Designing a nanobody against Candida albicans eL22

The target was the large ribosomal subunit protein eL22 from Candida albicans.

Target sequence: MAPVTSKKSKSVKKFVVDVAAPVENDVFDQESYVKYLVEHVKVDGIVGNLGNDISITAESDNKVVVVVSGNGSFSGKYLKYLTKKYLKKNQIRDWIRFVSVKQNQYKLQFYAVAEDDEEEEDEE

Starting nanobody, numbered sequentially rather than by an antibody scheme: EVQLVESGGGLVQPGRSLTLSCAASGFTSSFKLLGWYRQAPGKQRELVAAIMKKGTDYADSVKGRFTISRDNAKNSIYLQMNSLRPEDTALYYCAAWESLRSKDYWGQGTQVTVSS

Predicted starting complex, target first:
């Protein structure tokens, strides 16, 4: 039996989206959001197949977690883009925005709560 | 199909009050968000006030002056606007979102003009 060797740890990025506010108000389906992300993340130009490098899960405490191994390509900007598309698809984009709390940590909050920081996550 | 009809807009002097009303043909329990938006000339439409399961939220610019309320028996929501300022001048839209169809609904708007 060949010994199991510990491989050098890959660099791992973890992105967390706190979806508590809309979920607690019954306006957001956490599992539907995870399904949408899984189906729309492009890997090598192909959607619907995350491979082994990207994992997206609905966690307890109303958090959606994206884990990206060192060979995976995924950014907070891309997560924001997909999340905005999901909100638009559900016709709720005018009520809920995606905001950064700190590096790789985000939350969904209602627009009336106040903080606008996203001075244009424009294309470019 | 749900129809939203706003009323109560008009011309008022700064410092005065107005109450906007929005009647719906049928708010069911699937309507999870109800609220008011406004759009001033040359500006983007902005959320003013919302009512939801956990309570109410307001834009910072109107907190303490505006109050949203809901009367389920009349299928209506209201916006009490006190201490009106010229910058509150806008077309005010009633809006709703329902979870059953993941669909929003919008009224045609009622004009509020605050001017001497």

All structures and binding effects here were computed, so experiments might show otherwise.

The first candidate, M52→E + A59→L + D104→W, scored far below the starting design. In the binder's CDR2, M52 had rested against target N25 and F110, while A59 only grazed target A112. In CDR3, the backbone of D104 had hydrogen-bonded to target Q91. The new complex could not be modelled reliably, so the cause remained unclear.

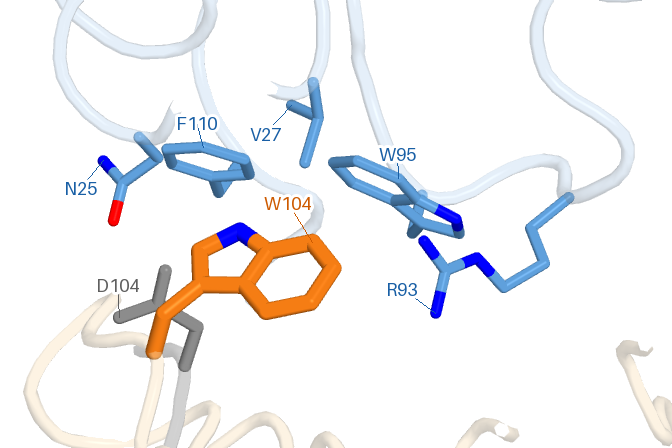
D104→W near target R93, W95 and F110, with the old binder laid onto the new pose, the old side chain gray, the new one orange and target residues blue. The close-ups each come from a single predicted structure, whose polar contacts are dashed; the text counts only contacts that most of the models share.

Predicted binding was greatly reduced by M52→Q + D57→F + A95→I. Binder A95 had lain against target W95, and D57 had skirted target F110, A112 and V113. A branched isoleucine may have crowded the tryptophan, but there was no dependable structure to confirm this.

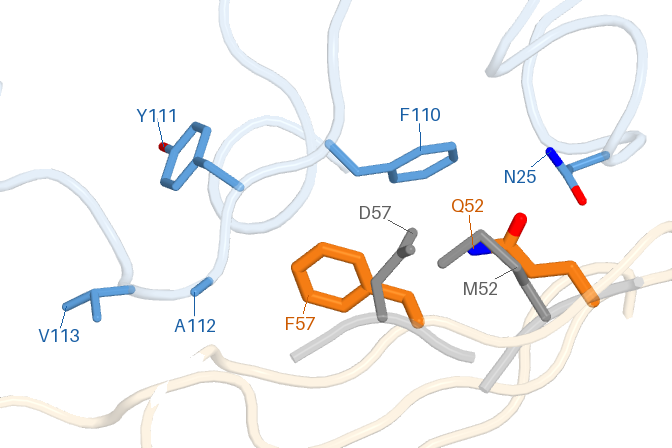
M52→Q + D57→F beside target N25, F110, Y111 and A112.

T28→I + S99→G + S102→G was far inferior by the score. Binder position 28, in CDR1, made no lasting contact, and position 99 stayed peripheral. Glycine at 102 removed the serine's hydrogen bond and packing with target N90. That loss, or greater flexibility in CDR3, could explain the result.

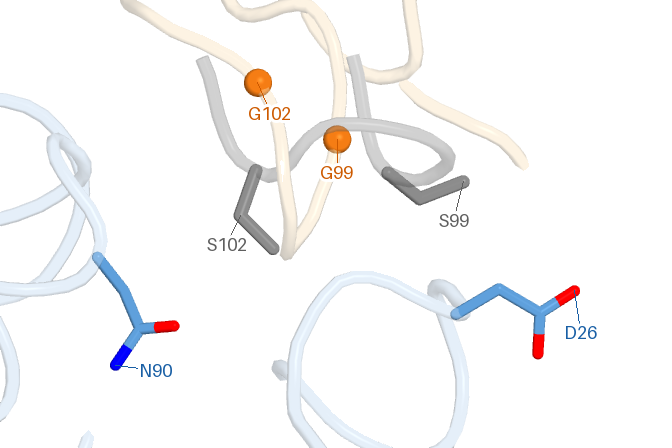
S99→G + S102→G with target D26 and N90.

K32→V + K53→T + S102→Y was predicted to weaken binding sharply. In CDR1, V32 still touched target V27 but no longer reached D26. T53 hydrogen-bonded to target N25 but lacked the charge for the lysine's salt bridge to D26. Y102 lay against target N90 without the serine's hydrogen bond.

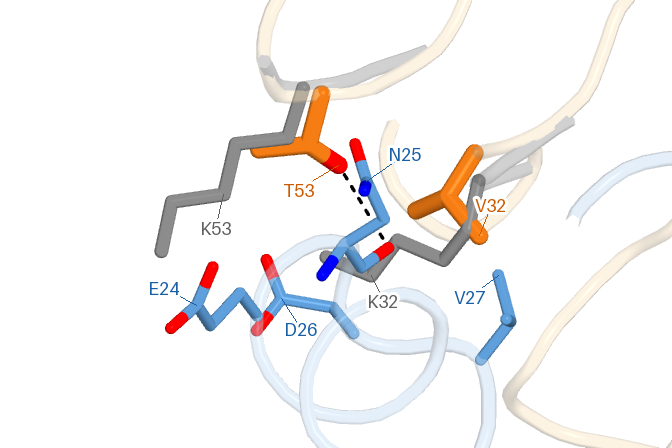
K32→V + K53→T beside target N25, D26 and V27.

With K103→R + D104→S, predicted binding was improved. Binder position 103 hardly met the target in either form. D104, however, had placed a negative charge near target D94. Serine removed that charge, kept the backbone hydrogen bond to target Q91, and added hydrogen bonds to the target's Q91 backbone and W95. It was the likelier contributor, though it was not tested alone. This became the best design so far.

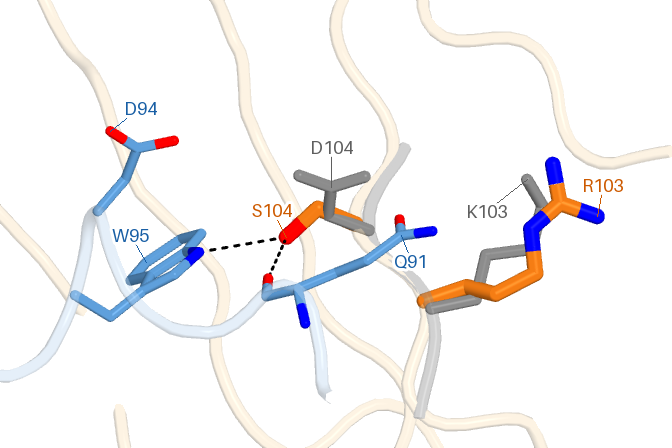
K103→R + D104→S with target Q91, D94 and W95.

K32→F + K53→R + R103→S scored far below that new design. The replaced residues kept their contacts, including the salt bridge to target D26, so local chemistry offered little explanation. Elsewhere, binder S102 lost its hydrogen bond to target N90, and binder Y37 and M52 lost packing with target D94 and N25, respectively.

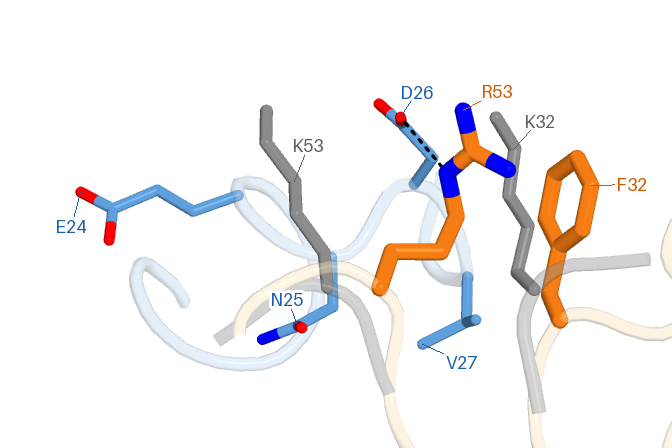
K32→F + K53→R beside target N25, D26 and V27.

The next candidate, K32→M + L33→W + K53→H, was predicted to diminish binding greatly. Binder L33 had nestled among target V27, I92, W95 and F110, a hydrophobic cluster where tryptophan may have been too large. Histidine, being mostly neutral, was also a doubtful partner for target D26. No trustworthy pose emerged to test either idea.

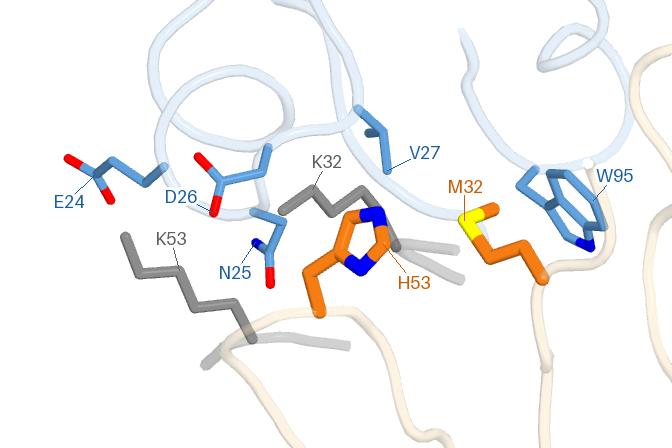
K32→M + K53→H with target N25, D26, V27 and W95.

W97→Y + S102→G + S104→Q, all in CDR3, reduced predicted binding. Y97 kept the hydrogen bond to the backbone of target N90 and traded contact with target W95 for Q91. Q104 still bonded to target Q91 and W95, but lacked the serine's bond to the Q91 backbone. G102 again gave up the hold on target N90, a plausible part of the cost.

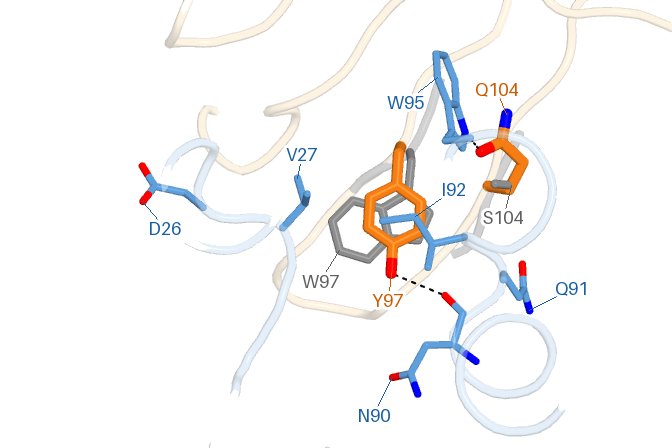
W97→Y + S104→Q among target V27, N90, Q91, I92 and W95.

M52→I + D57→I + S102→H scored slightly above the best design so far. I52 preserved the contacts with target N25 and F110, and H102 preserved both packing and hydrogen bonding with target N90. Where D57 had hardly reached the target, I57 settled against its F110 and A112, suggesting that a nonpolar side chain suited this patch. All three replacements were carried forward.

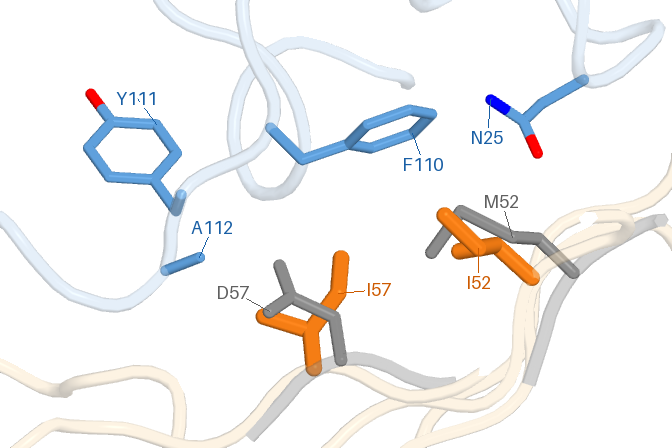
M52→I + D57→I beside target N25, F110, Y111 and A112.

After W97→Y + S99→A, predicted binding was essentially unchanged. Y97 retained the tryptophan's contacts and added target Q91, while A99 stayed at the margin. Binder K32 gained a salt bridge to target D26, but H102 lost its hydrogen bond to target N90. Gains and losses may have cancelled, and the pair was not kept.

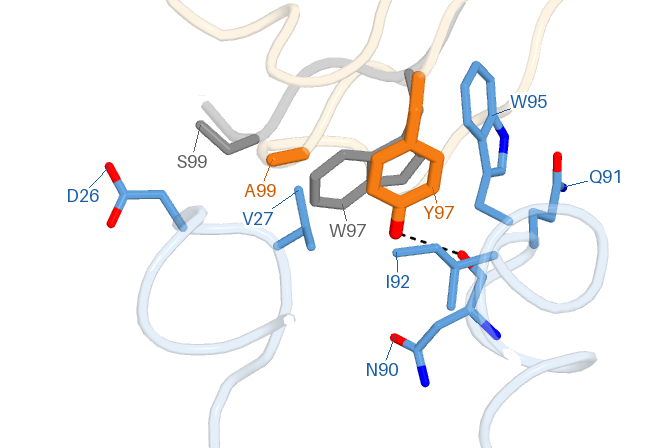
W97→Y + S99→A with target D26, V27, N90, Q91 and W95.

I52→R + W97→Y + S104→N was predicted to strengthen binding. R52 lay against target N25 and F110, presumably using its long aliphatic stem, and Y97 again added target Q91. N104 gave up the serine's bond to the Q91 backbone, but packed against target Q91 and W95 while remaining hydrogen-bonded to both. Since Y97 had brought no gain in the previous pairing, R52 or N104 may have mattered more. This became the best design so far.

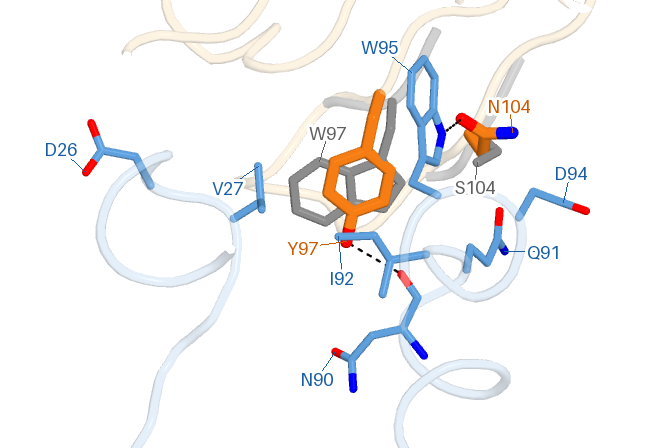
W97→Y + S104→N among target V27, N90, Q91, D94 and W95.

R52→I + H102→I + N104→S proved far inferior by the score. Two replacements restored earlier residues, giving up the asparagine's packing. The third, I102, touched target N90 but had no polar side-chain group to bond with its amide, which probably added to the loss.

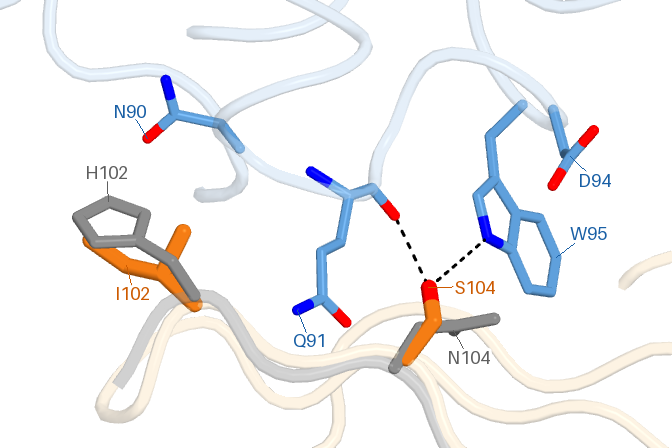
H102→I + N104→S with target N90, Q91, D94 and W95.

Predicted binding was reduced with R52→I + H102→L + N104→D. I52 kept the arginine's partners, but L102 lacked the hydrogen bond to target N90. Aspartate, although shaped like asparagine, lost the contacts with target W95 and put a negative charge back beside target D94, where repulsion was likely.

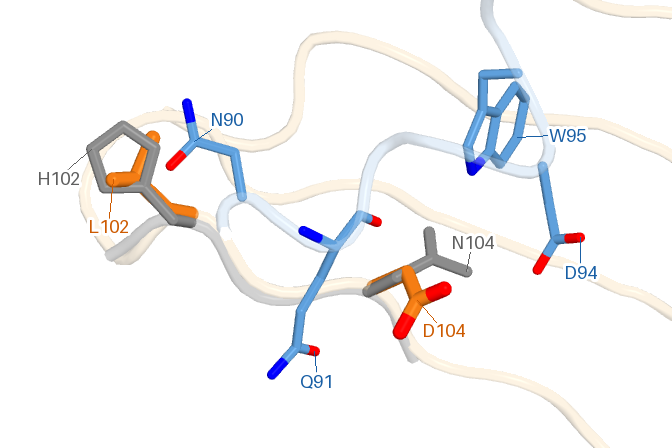
H102→L + N104→D with target N90, Q91, D94 and W95.

K32→E + L34→V + G35→D, all in CDR1, scored far below the best design so far. E32 still touched target D26 and V27, now setting acid beside acid, and V34 remained marginal. D35 pressed against target W95, while binder framework residue Y37 lost its hydrogen bond to the target's D94 backbone and its packing with D94 and W95. Adding a charged side chain where glycine had none may have disturbed that arrangement.

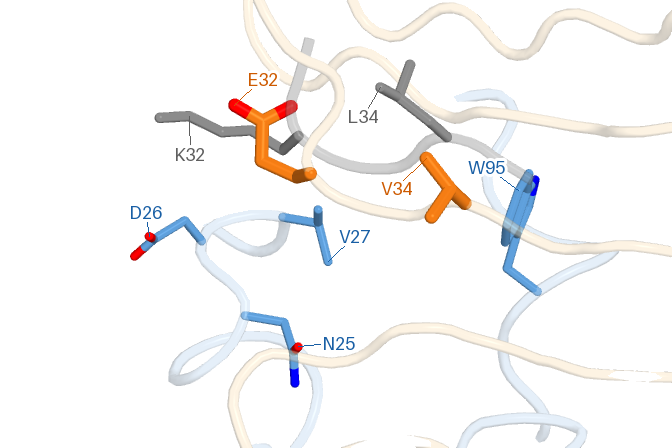
K32→E + L34→V near target D26, V27 and W95.

L33→V + R52→L + N104→T was predicted to weaken binding. The shorter V33 reached only target W95, losing V27, I92 and F110. T104 kept just its backbone hydrogen bond to target Q91, while L52 retained the arginine's partners. Poorer filling of the hydrophobic cluster was a reasonable explanation.

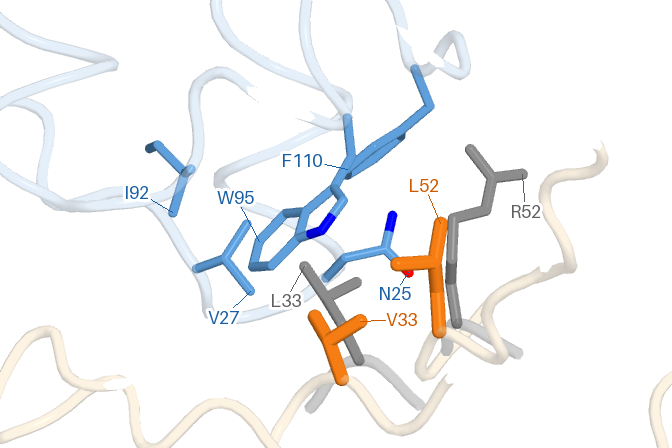
L33→V + R52→L among target N25, V27, I92, W95 and F110.

R52→I + K54→R was inferior by the score. I52 held the same partners, and R54 exchanged packing against target E24 for a salt bridge, so the direct contacts did not explain the decline. Farther away, binder Y37, S99 and N104 lost packing with target D94, V27 and W95, respectively.

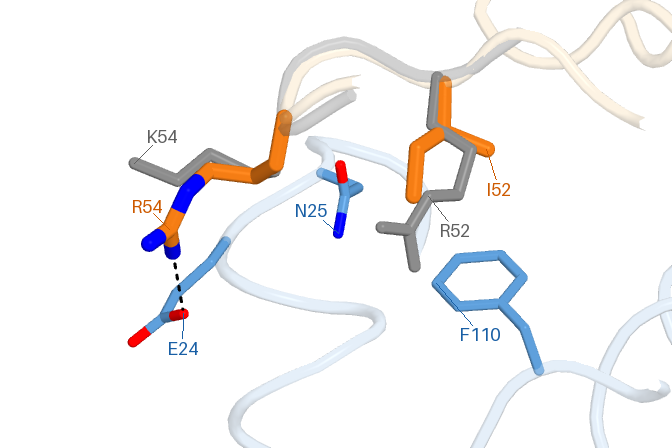
R52→I + K54→R near target E24, N25 and F110, with the old binder laid onto the new pose.

K32→N + K53→Q + K54→L diminished predicted binding. N32 lost contact with target D26, and Q53 replaced the salt bridge to it with a hydrogen bond, while L54 kept the lysine's contacts. Removing three positive charges near target E24 and D26 probably lessened electrostatic attraction.

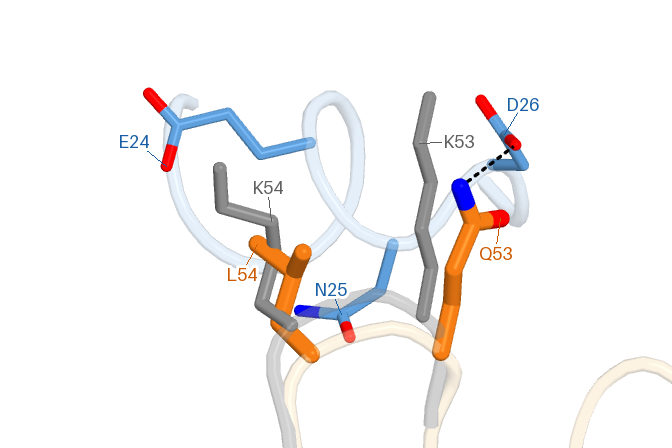
K53→Q + K54→L beside target E24, N25 and D26.

The best design overall came from the eleventh candidate. It carried M52→R + D57→I + W97→Y + S102→H + K103→R + D104→N relative to the start, scored far above it, and had a confidently predicted interface.

Final nanobody: EVQLVESGGGLVQPGRSLTLSCAASGFTSSFKLLGWYRQAPGKQRELVAAIRKKGTIYADSVKGRFTISRDNAKNSIYLQMNSLRPEDTALYYCAAYESLRHRNYWGQGTQVTVSS

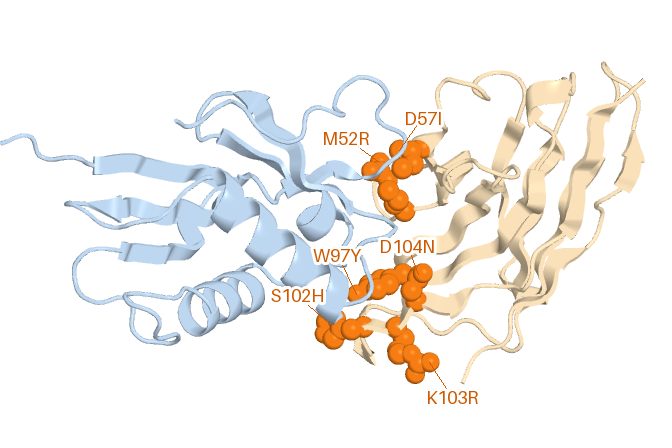
The whole final complex, with the target pale blue, the binder pale orange and side chains that differ from the start as orange spheres.

Taken together, the predictions favored a binder that covered the target's hydrophobic V27, I92, W95 and F110, using leucine at 33 and an aromatic residue at 97, with small residues retained at 35 and 95. Arginine at 52 and a nonpolar isoleucine at 57 extended the cover to target N25 and A112. The framework also took part, though these positions were never varied: binder Y37, R45 and W106 met target D94, and L47 lay against target W95, Y111 and A112.

Around that core, the predictions favored lysines at binder 32, 53 and 54, facing the target's acidic stretch from E24 to D26. They also favored histidine or serine at 102 to hydrogen-bond with target N90, and neutral asparagine or serine at 104 to engage target Q91 and W95. Candidates scored lower when they introduced acids near target D26, D94 or W95, resized binder L33, replaced those lysines, or put glycine, tyrosine or an aliphatic residue at 102. Because every candidate combined replacements, these preferences for single positions remained inferences.